Designing a minibinder against a PKD domain-containing protein

The target was a PKD domain-containing protein from Nonomuraea zeae, and the sequence used may represent just one of its domains. The site consisted mostly of loops, together with a short stretch of strand.

Target sequence: MCIRERISILAIDLSAGPGQSDAAGCYMPPVHFQTSVESSRQGVWVSYAWLVDGKSVSSGRSWVPEDEYTAFVTSGQYMLKAGHHTVTLRVTSPSATSKSLSFDVCALETW

The starting binder had 63 residues and presented three strands and a helix to the site.

Starting binder: QPPEPKGAFRYKWDGKHYEMTIYSDGSMLSEEVPPDAPPPRKRISLEEALELNDDILKVRRKR

All structures and binding effects described here were computed, and only experiments could confirm them. Every substitution was made in the binder, and each variant was built on, and compared with, the best design so far.

1. S30D, in the third strand, left the modelled interface essentially unchanged and was not kept. Aspartate touched the target's Pro18 just as serine had, and a proline ring offers a negative charge nothing to pair with.

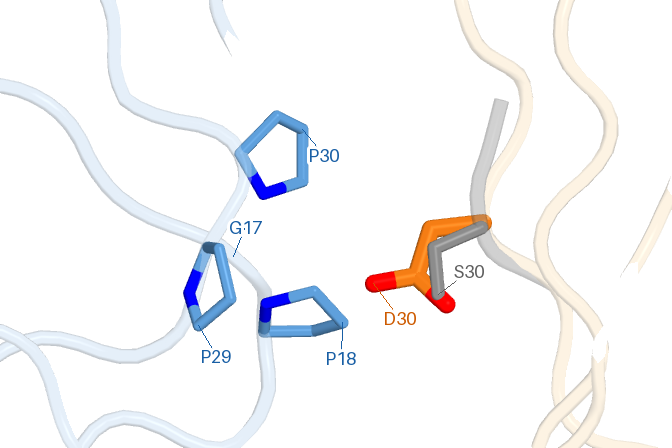
S30D beside the target's Pro18, Pro29 and Pro30, with the old side chain in gray, the new one in orange and target residues in blue. In every panel, a dashed line is a polar contact in that particular model; some don't hold up in repeat predictions, and the text doesn't count them.

2. With L50Y, in the helix, the modelled interface improved, giving a new best design. Tyrosine lay against the same target residues as leucine: Met79, Leu80 and Lys81. Its broad ring probably covered the methionine and the aliphatic part of the lysine more fully. Elsewhere, the binder's Tyr11 gained a backbone hydrogen bond to the target's Trp111.

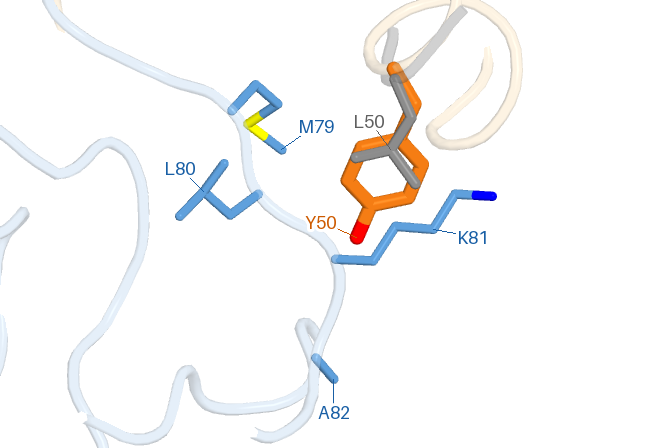
L50Y with the target's Met79, Leu80, Lys81 and Ala82.

3. Y50A made the modelled interface deteriorate sharply, so tyrosine stayed. The binder could no longer be placed reliably on the target, leaving no contacts to interpret. A lone methyl group was presumably too small to cover the patch from Met79 to Lys81.

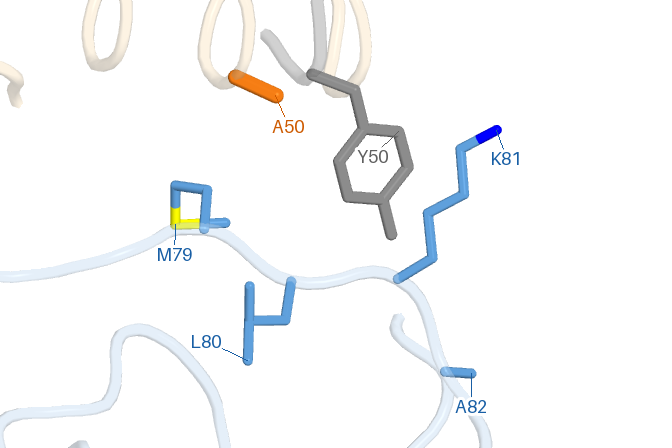
Y50A with the target's Met79, Leu80, Lys81 and Ala82.

4. Farther along the helix, L57M made no appreciable difference to the modelled interface and was set aside. Both side chains rested against the target's Tyr78, consistent with an even exchange of similarly sized hydrophobic groups.

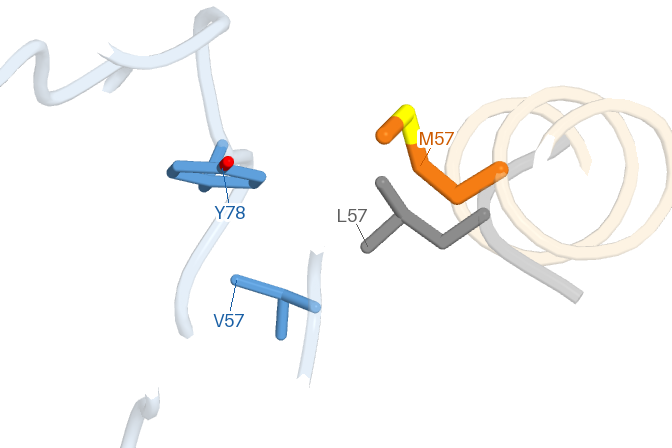
L57M near the target's Val57 and Tyr78.

5. When Y11F in the first strand was combined with L46P in the helix, the modelled interface deteriorated, and neither was retained. Phe11 preserved the tyrosine's contacts with the target's Met28, Leu108 and Trp111 and added Pro18. Pro46 still touched the target's Thr110 but lost Leu108. Proline can also disturb a helix, making it the likelier cause, although this variant could not separate the two effects.

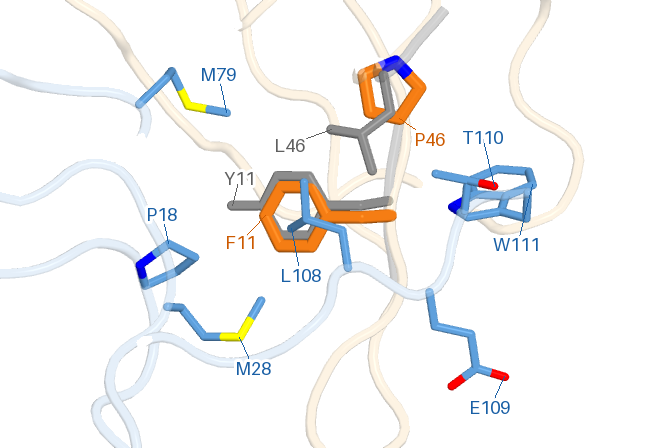
Y11F and L46P among the target's Pro18, Met28, Leu108, Thr110 and Trp111.

6. M28I, in the third strand, improved the modelled interface and was carried forward. Isoleucine kept the contacts with the target's Pro30, Gln77 and Met79, including the backbone hydrogen bond to Gln77, but gave up Tyr78. The binder's Asn53 now reached Tyr78 and hydrogen-bonded to the Gln77 backbone. A compact, beta-branched side chain suits a strand and may have let the helix settle closer to this target loop.

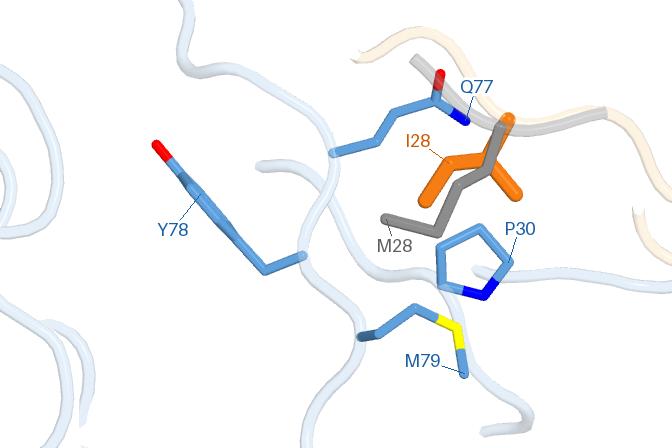
M28I with the target's Pro30, Gln77, Tyr78 and Met79.

7. The modelled interface deteriorated with N53M, in the helix, and asparagine was retained. Its amide had hydrogen-bonded to the target backbone at Gln77 and Met79 while the residue nestled against Tyr78 and Met79. Methionine kept only the nonpolar contact with Met79, which suggested that the exposed backbone here needed a polar partner.

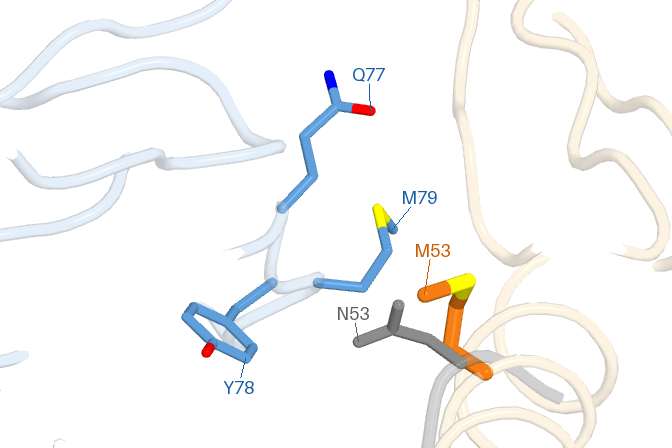
N53M beside the target's Gln77, Tyr78 and Met79.

8. P34A, in a loop, had no clear effect on the modelled interface and was not adopted. Proline and alanine each only grazed the target's Trp111, so there was apparently little to gain or lose.

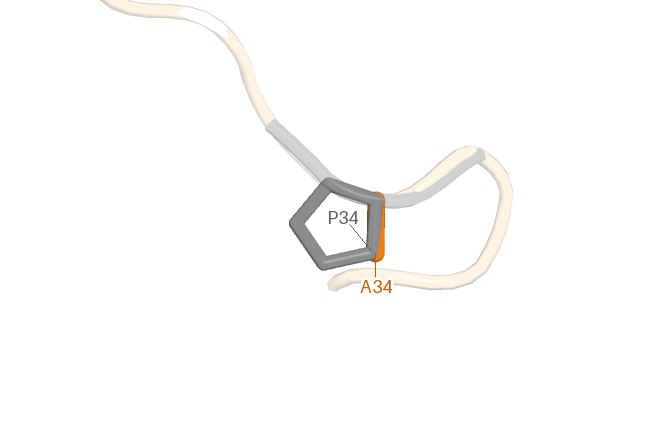
P34A, with no target residue near enough to be drawn.

9. L46N caused the modelled interface to deteriorate, so leucine remained. Like proline before it, asparagine held on to the target's Thr110 but lost Leu108. This time the substitution stood alone, supporting the inference that this helix position needed a nonpolar side chain against the target's leucine.

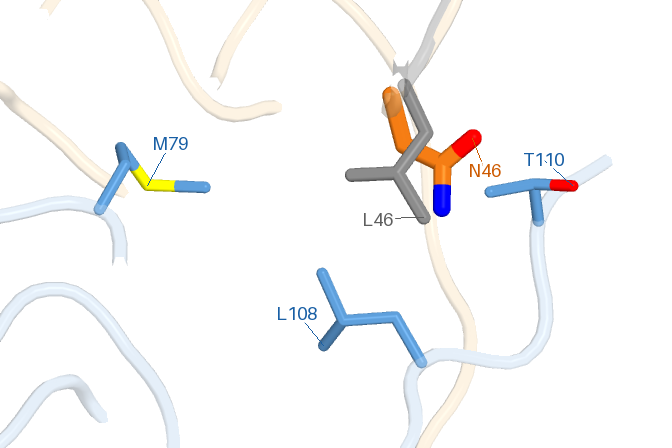
L46N near the target's Met79, Leu108 and Thr110.

10. At the next helix position, E47N left the modelled interface about as it was and was not kept. Glutamate had formed a salt bridge with the target's Lys81, whereas asparagine made no lasting contact. The ion pair seemed to contribute little, as is common when water competes for surface charges.

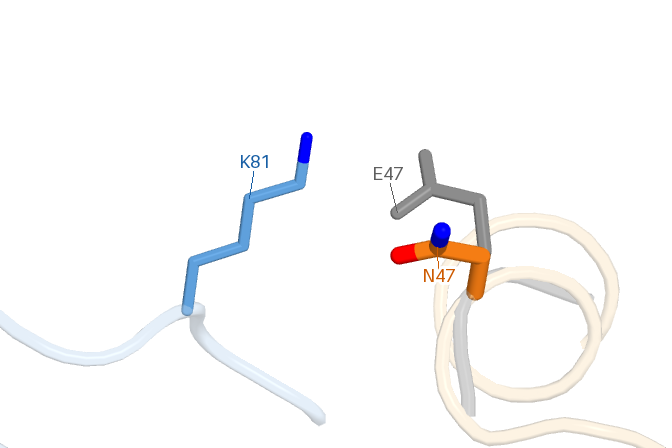
E47N near the target's Lys81.

11. Pairing K12N in the first strand with Y18W in the second produced no real change in the modelled interface, and both were dropped. Asn12 preserved the backbone pairing with the target's Glu109 and replaced lysine's salt bridge to that residue with hydrogen bonds to Glu109 and Trp111. Trp18 leaned on the target's Pro18 as tyrosine had. Each may have been an even trade, or their effects may have cancelled.

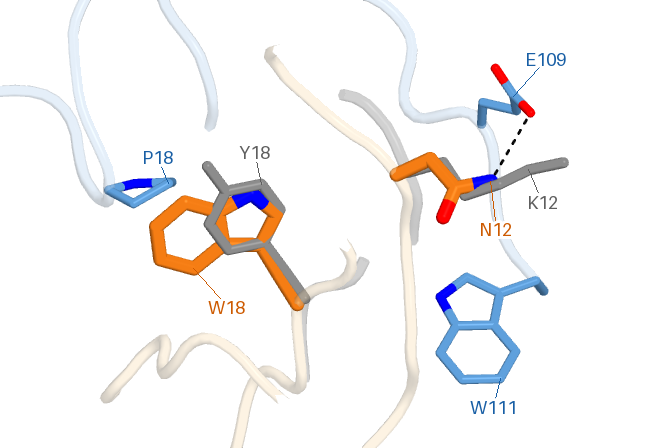
K12N and Y18W with the target's Pro18, Glu109 and Trp111.

12. The modelled interface held steady with R61T, near the end of the helix, and arginine was left in place. It had hydrogen-bonded to the target backbone at Ser56 and Val57 and lain against Val57 and Ser58. Threonine made no persistent contact, and the binder's Glu47 also lost its salt bridge, so these peripheral interactions appeared dispensable.

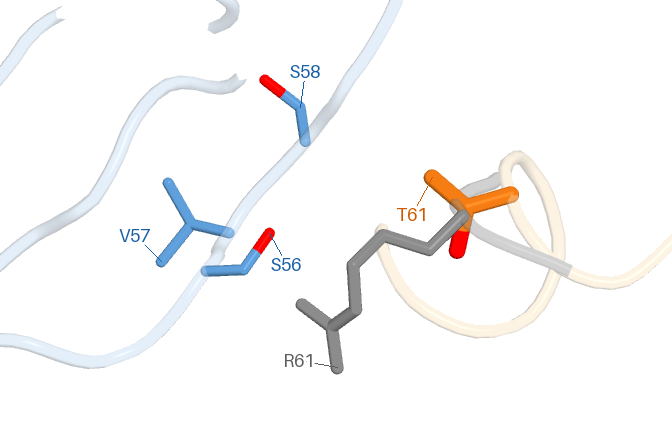
R61T near the target's Ser56, Val57 and Ser58.

13. Y50L restored the starting residue, and the modelled interface deteriorated; Tyr50 stayed. Leucine still touched the target's Met79, Leu80 and Lys81, but the binder's Asn53 lost its hold on Gln77 and Tyr78, and Glu47 its salt bridge. The order of tyrosine, leucine and alanine suggested that a larger side chain covered this patch better, and perhaps also steadied the helix against the target.

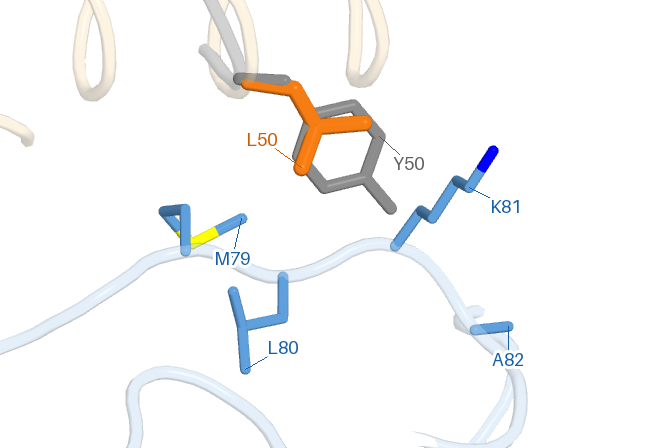
Y50L with the target's Met79, Leu80, Lys81 and Ala82.

14. With P35A in a loop and L46Q in the helix, the modelled interface deteriorated severely, and the pair was discarded. Position 35 only brushed the target's Trp111 before and after, and Gln46 still reached Leu108 and Thr110, so the contacts did not explain the loss. A polar amide against leucine would fit the earlier results at position 46, but removing a proline might also have loosened the loop.

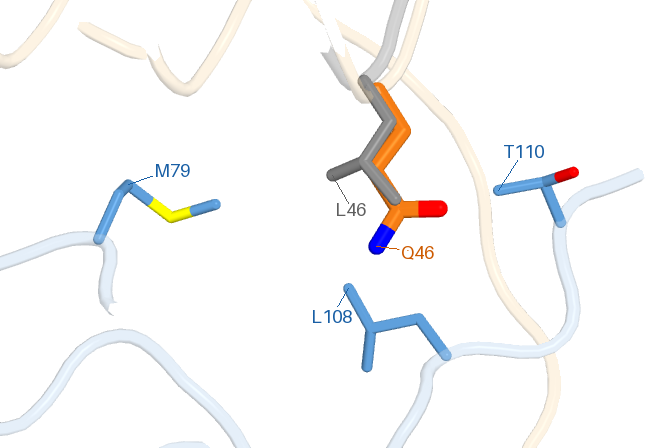
L46Q near the target's Met79, Leu108 and Thr110.

15. P34D neither helped nor harmed the modelled interface noticeably and was not taken forward. Aspartate lost proline's fleeting touch on the target's Trp111. As with alanine, the result suggested that this position lay outside the working interface.

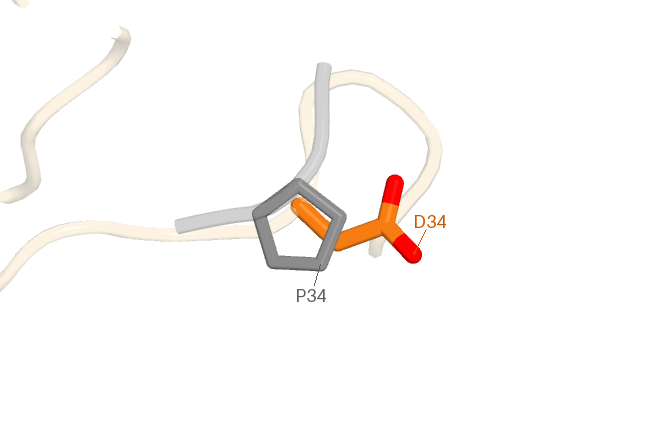
P34D, with no target residue within drawing distance.

16. S30T and L57M together improved the modelled interface, and both entered the best design so far. Ser30 had by then lost steady contact with the target; threonine, with its extra methyl group, reached the target's Pro18. Met57 rested on the target's Tyr78 as leucine had. The binder's Tyr11 also gained a hydrogen bond to the Pro18 backbone, and its Trp13 met the target's Gln20. The earlier neutral result for L57M hinted that threonine mattered more, but that came from a different background, and S30T was never tested alone.

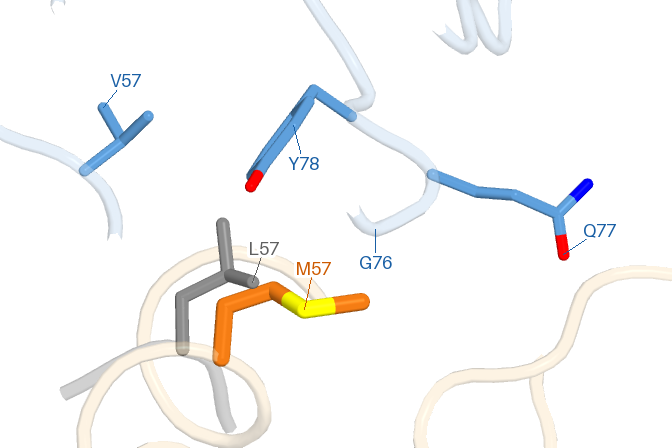
L57M with the target's Val57, Gly76, Gln77 and Tyr78.

17. Combining M20R in the second strand with I28F in the third made the modelled interface deteriorate, and neither was kept. Arg20 traded methionine's nonpolar contacts with the target's Pro30 and Met79 for a hydrogen bond to the Pro29 backbone. Phe28 touched the same residues as isoleucine but lost the backbone hydrogen bond to the target's Gln77. The binder's Arg10, Trp13 and Tyr18 also lost contacts. A charge in a hydrophobic patch, an oversized ring, or both could have displaced the sheet.

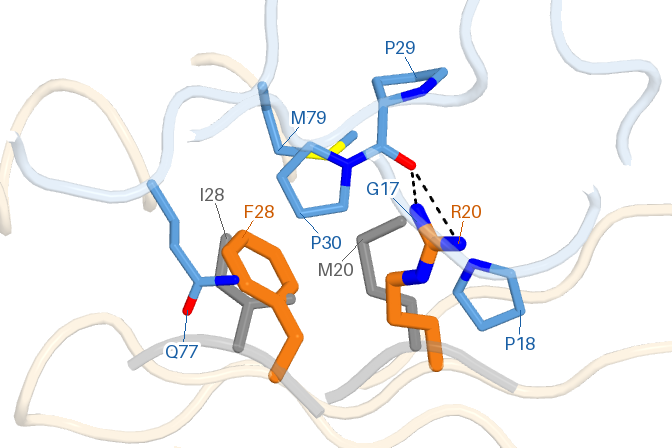
M20R and I28F with the target's Pro18, Pro29, Pro30, Gln77 and Met79.

The best design overall was variant 16, carrying M28I, S30T, L50Y and L57M. Its modelled interface was greatly improved over the start and was predicted with confidence.

Final binder: QPPEPKGAFRYKWDGKHYEMTIYSDGSILTEEVPPDAPPPRKRISLEEAYELNDDIMKVRRKR

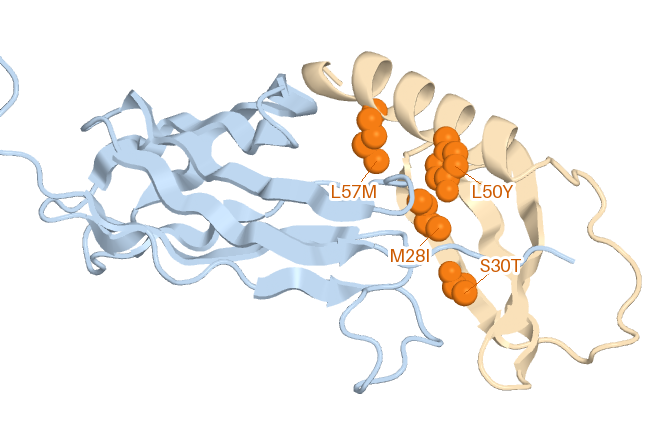
The final complex, with the target in pale blue, the binder in pale orange and side chains that differ from the start as orange spheres.

The predictions favored a binder that surrounded the target's loop from Gln77 to Lys81. That called for a large aromatic side chain at binder position 50, a compact branched hydrophobe at 28, and an amide at 53 to bond with the target backbone. Leucine was preferred at 46, against the target's Leu108 and Thr110. The best model also placed the binder's Met20 against the target's Pro30 and Met79, and paired its first strand with the backbone of Glu109 and Trp111. Thr30 and Met57 were favored as a pair, while binder positions 34, 47 and 61 tolerated the substitutions tried.

The predictions argued against shrinking position 50, making 53 nonpolar or putting asparagine at 46. Proline or glutamine at 46, arginine at 20 and phenylalanine at 28 also warranted caution, though each was tried only alongside another substitution. Overall, the models favored well-fitted nonpolar surfaces and hydrogen bonds to the central loop's backbone over charged contacts at the rim.